Client: A tryptophan follows a proline in a loop at the site on my target, a DUF1203 domain-containing protein. The binder is a nanobody, numbered sequentially along its chain.

Target: MTTPHPSTLRSTYLVHGTDPDQLETLRRSRIDHHGLPVQPFKDAAGDWPLRCCLADSRPGEMLAIIGWSPFPWNGAYRMSGPVVIHADGCPTAPNGALPPAFQERRQILRCYDGSHLQIYDLAVLVEPGDGLGAALDAIFADPRVELVQSFNVLAGCWSFTAARH

Starting nanobody: QVQLQESGGGLVQAGGSLRLSCAGSGRTSGISTMAWFRQAPGKEREFVSSIDSISGATVYRDSVKGRFTIARDNAANAVYLQMNSLKPEDTAVYYCAARDYLEDRRYWGQGTQVTVSS

Predicted starting complex, target first:
Amino acid sequence: MTTPHPSTLRSTYLVHGTDPDQLETLRRSRIDHHGLPVQPFKDAAGDWPLRCCLADSRPGEMLAIIGWSPFPWNGAYRMSGPVVIHADGCPTAPNGALPPAFQERRQILRCYDGSHLQIYDLAVLVEPGDGLGAALDAIFADPRVELVQSFNVLAGCWSFTAARH
Amino acid sequence: QVQLQESGGGLVQAGGSLRLSCAGSGRTSGISTMAWFRQAPGKEREFVSSIDSISGATVYRDSVKGRFTIARDNAANAVYLQMNSLKPEDTAVYYCAARDYLEDRRYWGQGTQVTVSS
């Protein structure tokens, strides 16, 4: 194993937005995960948090609010809720790293094992100043963890998935 | 790692039918989508159909809608493409694809030739 370079920073996990293939299927079918029609709208103000690229929208973009489940499996712990996406396709995808803008966000992290069950003793509220990256590093130090879902605290919306790498 | 193997291709007269199969093996617990693509000589690979492995939603390229049906056998970790009313323009190598969301990776089969004679 060679010495890591700063430009090749890696962690024990990958950060994901919406699955691009599931999302493309949804864009083509025009039916979301709640069975409802996708209704695109033009963003006037910008700054919608987009889950396809994990960035904020810019004015003039075509967006959609959709029902979405970020779980790549079925089961009792599978949850769904609203996300905002680029309606017609996202020009960029997350690169697997925690976006720097997320580092100080207030999030609830829920952790899941290889049997798709929640690991309740690892669930954590991360406050600004604690550092989301540090919290994820600590969580993935536990070998039981296969998947982490991050949620906004007050709104309750899913924000991103982290998966063991 | 996921391996995909297609079968069921061949030569068929226009108006005929074929059923393509794609068997997946290896670690499959994170497969979120399975799909069929096709590529004719000298052309770019094009989408044919997909199925969301979680929701069951299906999508078809407009030119095959009503003629092709995609289905997944969850127990067998397999996907099928029933192709009816085949036309010469359906001639192509057909590829199976699977998205592994957790690994952030798409897997491809080696392809199966479908030739529709007029």
């Amino acid at each position: 194993m060679t010495t890591p370079h700063p430009s090749t920073l890696r962690s024990t996990y990958l950060v994901h937005g919406t699955d691009p293939d599931q999302l493309e299927t949804l864009r083509r079918s025009r039916i979301d995960h709640h069975g409802l029609p996708v209704q695109p709208f033009k963003d006037a103000a910008g700054d919608w948090p987009l889950r396809c690229c994990l960035a904020d929208s810019r004015p003039g973009e075509m967006l959609a609010i959709i029902g979405w489940s970020p779980f790549p499996w079925n089961g009792a712990y599978r949850m769904s809720g609203p996300v905002v996406i680029h309606a017609d396709g996202c020009p960029t995808a997350p690169n697997g790293a925690l976006p720097p803008a997320f580092q100080e966000r207030r999030q609830i992290l829920r952790c899941y094992d290889g049997s798709h069950l929640q690991i309740y003793d690892l669930a954590v509220l991360v406050e600004p100043g604690d550092g989301l990256g540090a919290a994820l590093d600590a969580i993935f130090a536990d070998p039981r963890v296969e998947l982490v879902q991050s949620f906004n605290v007050l709104a309750g919306c899913w924000s991103f998935t982290a998966a063991r790498h | 790692q996921v391996q995909l193997q297609e079968s069921g291709g061949g030569l068929v007269q226009a108006g005929g039918s074929l059923r393509l199969s794609c068997a997946g093996s290896g670690r499959t617990s994170g497969i979120s989508t399975m799909a069929w693509f096709r590529q004719a000589p000298g052309k770019e690979r094009e989408f044919v159909s997909s199925i969301d492995s979680i929701s069951g939603a299906t999508v078809y390229r407009d030119s095959v809608k009503g003629r092709f049906t995609i289905a997944r056998d969850n127990a067998a970790n397999a996907v099928y493409l029933q192709m009816n009313s085949l036309k010469p323009e359906d001639t192509a190598v057909y590829y199976c694809a699977a998205r592994d969301y957790l690994e952030d990776r798409r897997y491809w089969g080696q392809g199966t030739q479908v030739t529709v004679s007029s």

Consultant: That is the target's Trp73, beside Pro72. All structures and outcomes here are computed, with no laboratory measurement behind them. Each trial makes one binder substitution in the running best, initially your starting sequence.

Client: Say we put Tyr101Asp into CDR3. Gain, loss or no real change?

Consultant: A large predicted loss. Tyrosine lies against the target's His16, Asp19 and Pro72 and hydrogen-bonds to Thr161 and the Gly17 backbone. The variant cannot be placed reliably, perhaps because aspartate removes the ring and brings negative charge near Asp19.

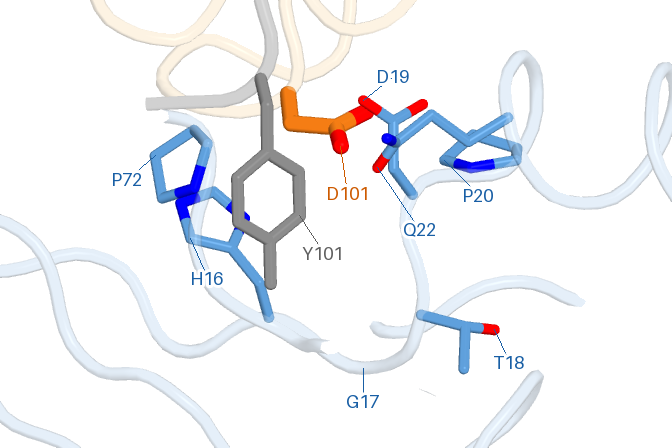
Tyr101Asp overlaid on the earlier pose near His16, Asp19 and Pro72, with the old side chain gray, the new orange and target residues blue. In every panel, a dashed line is a polar contact in that particular model; a bond that most other predictions lack is treated as absent in the text.

Client: Evaluate Gly30Val in CDR1.

Consultant: Predicted affinity decreases sharply. Glycine only grazes the target's Pro72, and valine leaves the binding arrangement uncertain. The loop may need glycine's flexibility or small size.

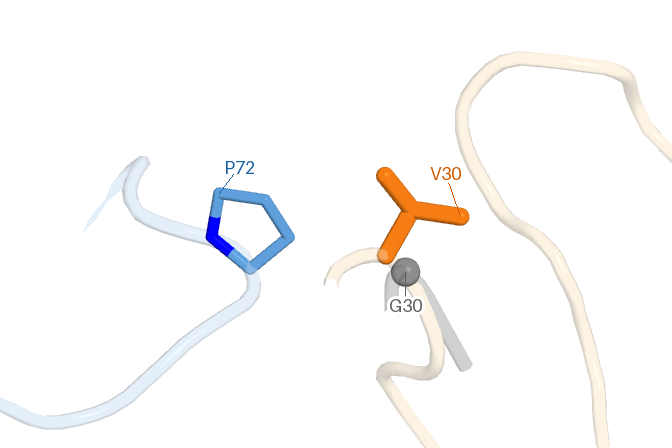
Gly30Val near the target's Pro72.

Client: Does Thr33Ile, also in CDR1, enhance binding?

Consultant: No, it greatly reduces predicted binding. Threonine touches the target's Asp21 and hydrogen-bonds to the Gln22 backbone. Isoleucine yields no dependable complex, possibly because it is bulkier and lacks the hydroxyl.

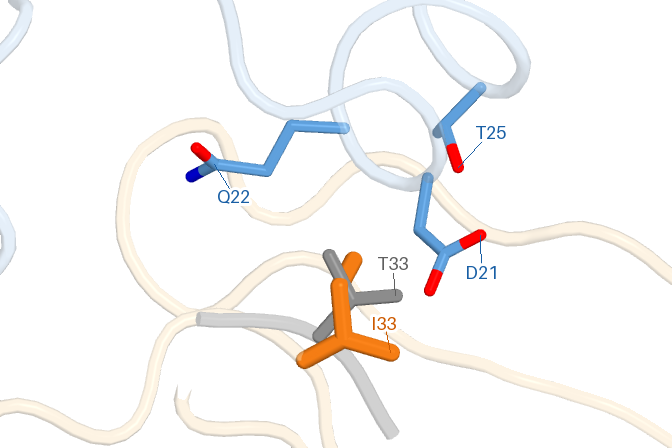
Thr33Ile beside the target's Asp21, Gln22 and Thr25.

Client: How does binding shift, if at all, with Glu103Ser in CDR3?

Consultant: Far downward in the prediction, with no trustworthy placement. Glutamate hardly reaches the target's Leu14, so the contacts don't explain this.

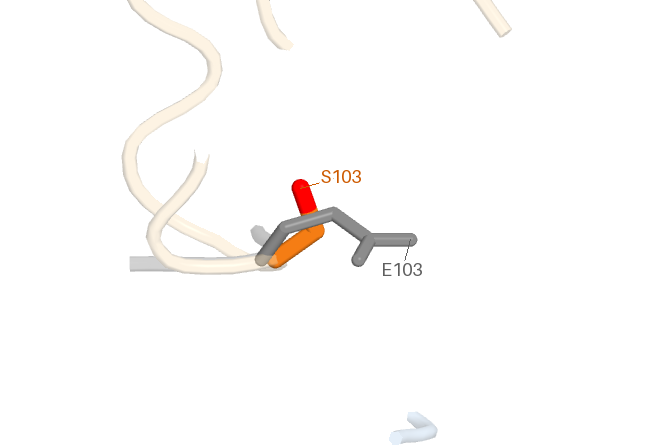
Glu103Ser, with no target residue close enough to draw.

Client: I'm thinking about Gly30Gln. Worth it?

Consultant: Probably not; binding is predicted to fall steeply. Glycine's faint contact with the target's Pro72 gives way to an unresolved arrangement. A polar side chain does no better than valine, suggesting that glycine itself matters.

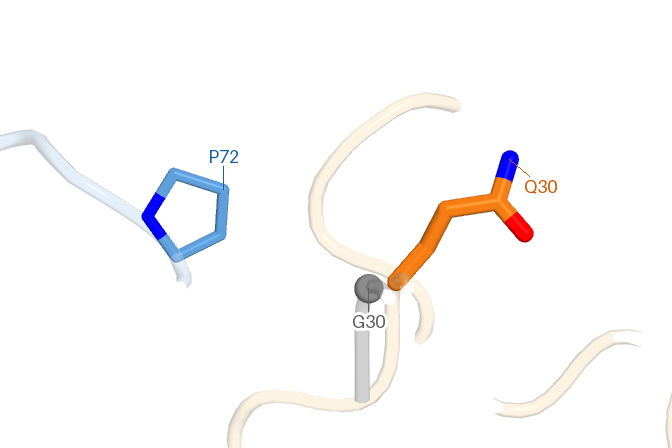
Gly30Gln overlaid on the earlier pose near the target's Pro72.

Client: Suppose we make Val59Ala in CDR2. Gain or loss?

Consultant: A large predicted gain. Valine meets the target's helical Thr25, Arg28 and Ser29, while alanine keeps only Thr25 and Arg28. A smaller side chain may let the binder settle more comfortably against the helix. This becomes the running best.

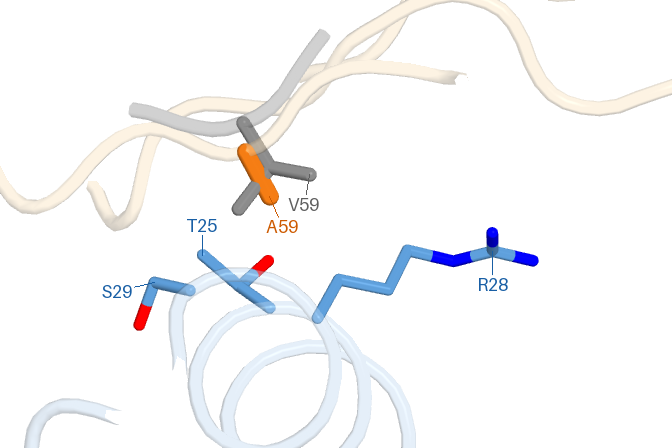
Val59Ala facing the target's Thr25, Arg28 and Ser29.

Client: What is the effect of Ser32Val in CDR1?

Consultant: Predicted affinity increases. Serine hydrogen-bonds to the target's Asp19 and touches Gln22; valine gives up that bond but rests against both and reaches Pro72, whose nonpolar ring plausibly suits it. Elsewhere, binder Ser29 and Asp52 gain hydrogen bonds to target His116 and His33 respectively, while binder Arg99 loses a salt bridge to Asp21 and gains contact with Asp19. Val32 joins Ala59 in the running best.

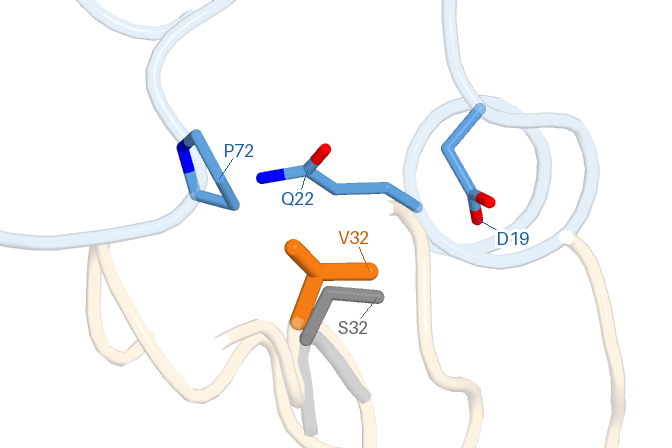
Ser32Val among the target's Asp19, Gln22 and Pro72.

Client: Does Asp52Asn in CDR2 improve binding?

Consultant: No, predicted binding is much weaker. Aspartate hydrogen-bonds to the target's Gln22 and His33, and asparagine gives no reliable complex. Their shapes are similar, so the charge or the pair of acceptor oxygens probably matters.

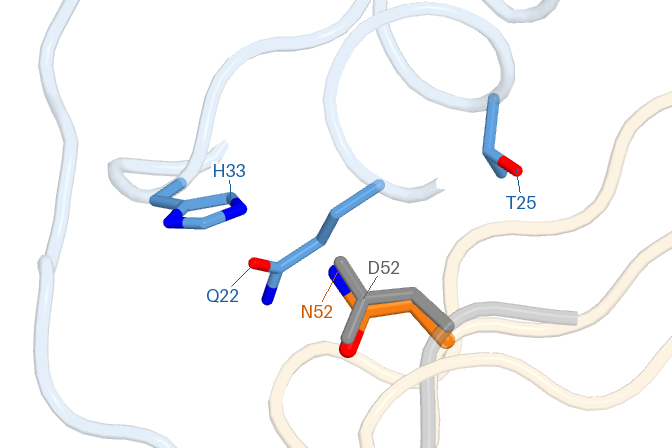
Asp52Asn overlaid on the earlier pose near the target's Gln22, Thr25 and His33.

Client: Can you tell me how binding shifts with Ser50Val in CDR2?

Consultant: It doesn't shift appreciably in the prediction. A hydrogen bond to the target's Thr25 becomes a nonpolar contact, perhaps an even trade. Binder Thr33 also swaps its Gln22 backbone bond for simple contact, and binder Ala59 leaves Thr25. Ser50 stays.

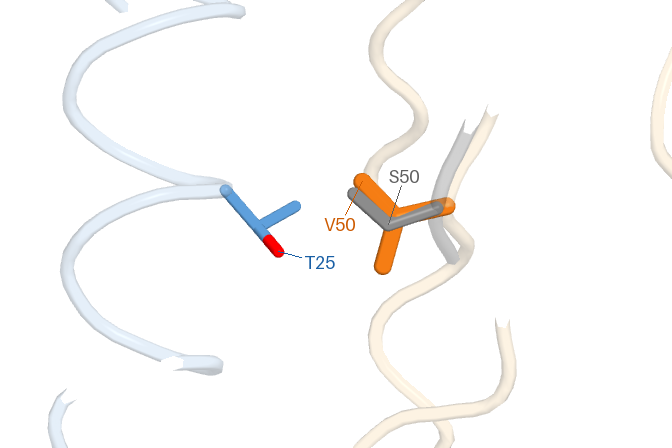
Ser50Val beside the target's Thr25.

Client: Is Gly30Leu worth making?

Consultant: Probably not; binding is predicted to fall. Leucine reaches the target's Pro72 and Glu146, but binder Leu102 loses Pro72, binder Tyr101 trades its backbone partner Gly17 for Pro70, and binder Asp104 approaches the like-charged Asp19. Bulk here seems to disturb neighboring CDR3.

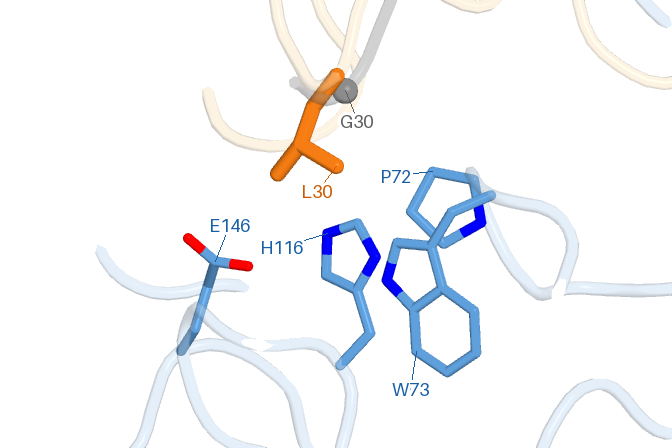
Gly30Leu near the target's Pro72, Trp73, His116 and Glu146.

Client: Say we introduce Thr58Ile in CDR2. Any gain or loss?

Consultant: No real change is predicted. Both side chains merely skim the target's Thr25 and Ser29, so the position appears peripheral. Binder Ser29 loses its bond to His116 at no evident cost. Thr58 stays.

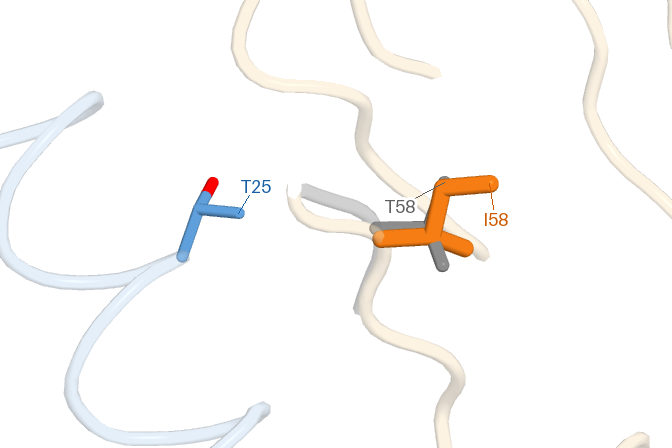
Thr58Ile near the target's Thr25.

Client: Evaluate Leu102Phe in CDR3.

Consultant: Predicted affinity increases. Leucine touches the target's Pro72, Glu146 and Ala163; phenylalanine keeps those, adds Leu147 and forms a backbone hydrogen bond to His165. The broad ring probably covers this largely nonpolar patch better, and binder Tyr101 now reaches Ala163 too. The gain comes despite losing the bonds to target His116 and His33 and binder Val32's contact with Asp19. Phe102 enters the running best.

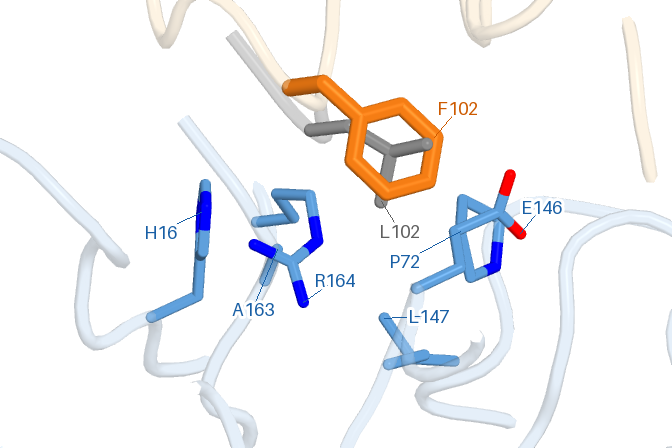
Leu102Phe beside the target's Pro72, Glu146, Leu147 and Ala163.

Client: Does Asp52Thr strengthen binding?

Consultant: No, it sharply reduces predicted binding. Aspartate still hydrogen-bonds to the target's Gln22, whereas threonine leaves the binder's placement in doubt. As with asparagine, a neutral polar group seems a poor stand-in for the carboxylate.

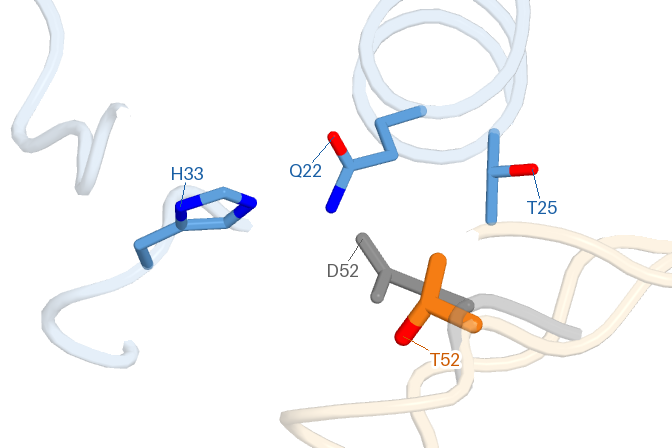
Asp52Thr overlaid on the earlier pose near the target's Gln22, Thr25 and His33.

Client: Which way does binding move with Ala57Met in CDR2?

Consultant: It is predicted to stay about level. Alanine scarcely meets the target's Thr25, while methionine stretches along Thr25, Leu26, Ser29 and Asp32. Ordering a flexible chain on a mostly polar surface may cancel the benefit. Ala57 stays.

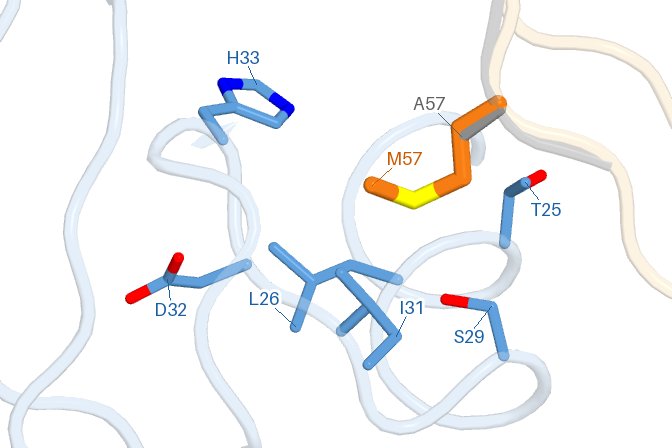
Ala57Met along the target's Thr25, Leu26, Ser29 and Asp32.

Client: What about Tyr101Asp on the current running best? Worth it?

Consultant: Probably not; a steep fall is again predicted. Tyrosine now contacts the target's His16, Asp19, Pro72 and Ala163, with its backbone bonded to His16. Aspartate gives no credible arrangement, so the substitutions carried forward don't appear to make the ring dispensable.

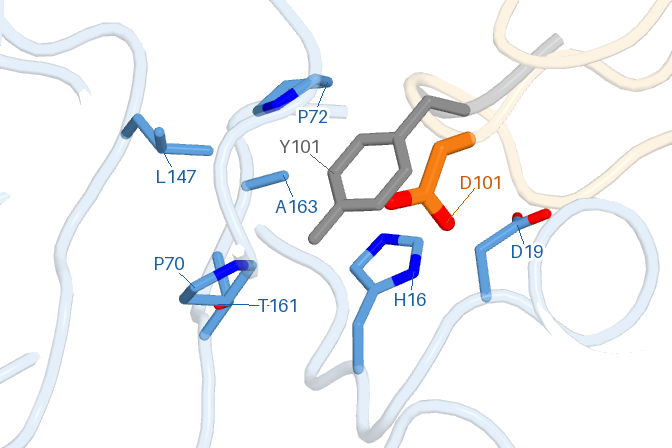
Tyr101Asp overlaid on the earlier pose near the target's His16, Asp19, Pro72 and Ala163.

Client: Say we make Val32Ile. Gain, loss or neither?

Consultant: No real change is expected. Isoleucine keeps valine's contacts with the target's Gln22 and Pro72 and adds Asp19, though an extra carbon against an acid probably offers little. Val32 stays.

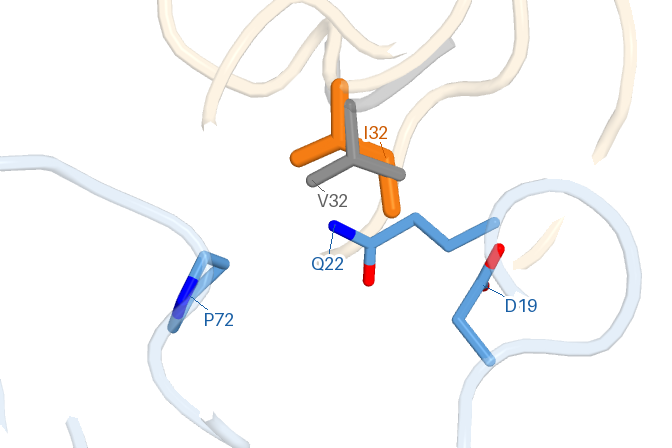
Val32Ile among the target's Asp19, Gln22 and Pro72.

Client: Assess Tyr101Pro.

Consultant: Predicted affinity decreases greatly. Tyrosine's contacts with the target's His16, Asp19, Pro72 and Ala163 shrink to a brush with Asp19, and the backbone bond to His16 disappears. Proline is uncharged, so the missing aromatic ring is the likely problem it shares with aspartate.

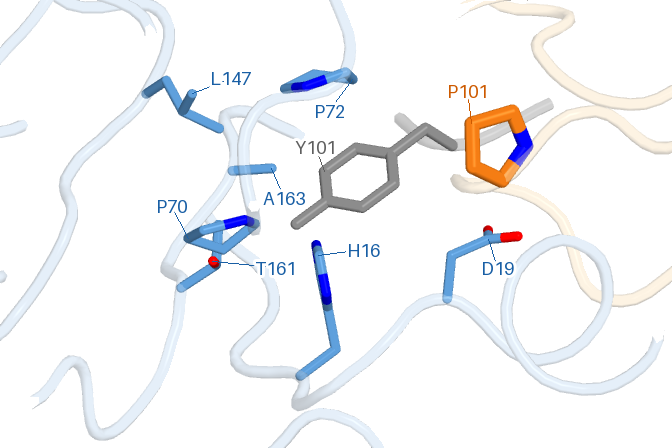
Tyr101Pro near the target's His16, Asp19, Pro72 and Ala163.

Client: Does Arg99Tyr in CDR3 enhance binding?

Consultant: No, it reduces predicted binding. Arginine forms a salt bridge with the target's Asp19 and touches Pro20 and Asp21. Tyrosine contacts all three but has no charge, which probably suits this acidic stretch less well. Binder Tyr101 also trades Asp19 for Pro70, Leu147 and Gln149, and binder Phe102 loses Leu147.

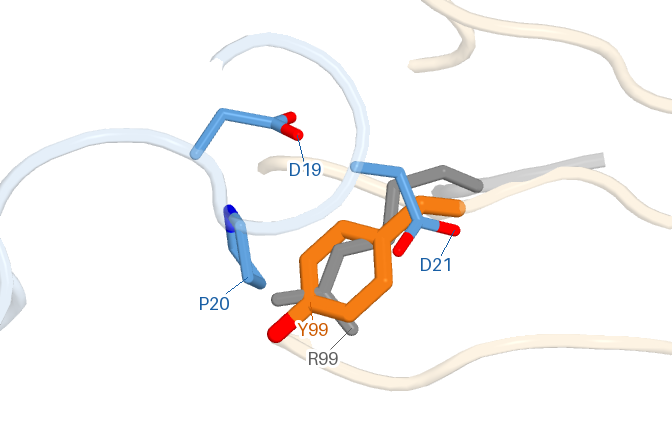
Arg99Tyr facing the target's Asp19, Pro20 and Asp21.

Client: Which design is best overall?

Consultant: The one carrying Val59Ala, Ser32Val and Leu102Phe. It is predicted to bind far better than the start, with a confidently modelled interface.

Final nanobody: QVQLQESGGGLVQAGGSLRLSCAGSGRTSGIVTMAWFRQAPGKEREFVSSIDSISGATAYRDSVKGRFTIARDNAANAVYLQMNSLKPEDTAVYYCAARDYFEDRRYWGQGTQVTVSS

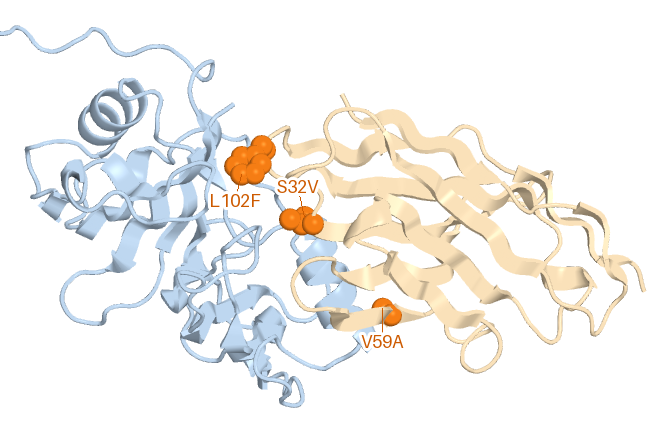
The whole final complex, target pale blue and binder pale orange, with side chains that differ from the start as orange spheres.

Client: So what does this target want from a binder?

Consultant: The predictions favor nonpolar cover around the target's Pro72: binder Tyr101 reaching to His16, Phe102 to Leu147 and Ala163, and valine or isoleucine at 32. Binder Ile54 also lies against Pro72 and Trp73, though no trial tests it.

The target's acidic Asp19 and Asp21 pair with binder Arg99 and the untested Arg106. Along the helix, the predictions favor binder Thr33 by Asp21, the Asp52 carboxylate at Gln22 and a small Ala59 against Thr25 and Arg28.

They argue against giving binder position 30 a side chain, removing the ring at 101, neutralizing 52 or 99, and making Thr33Ile or Glu103Ser. The greasier residues tried at 50, 57 and 58 are tolerated without predicted benefit, so extra contact alone is a poor guide.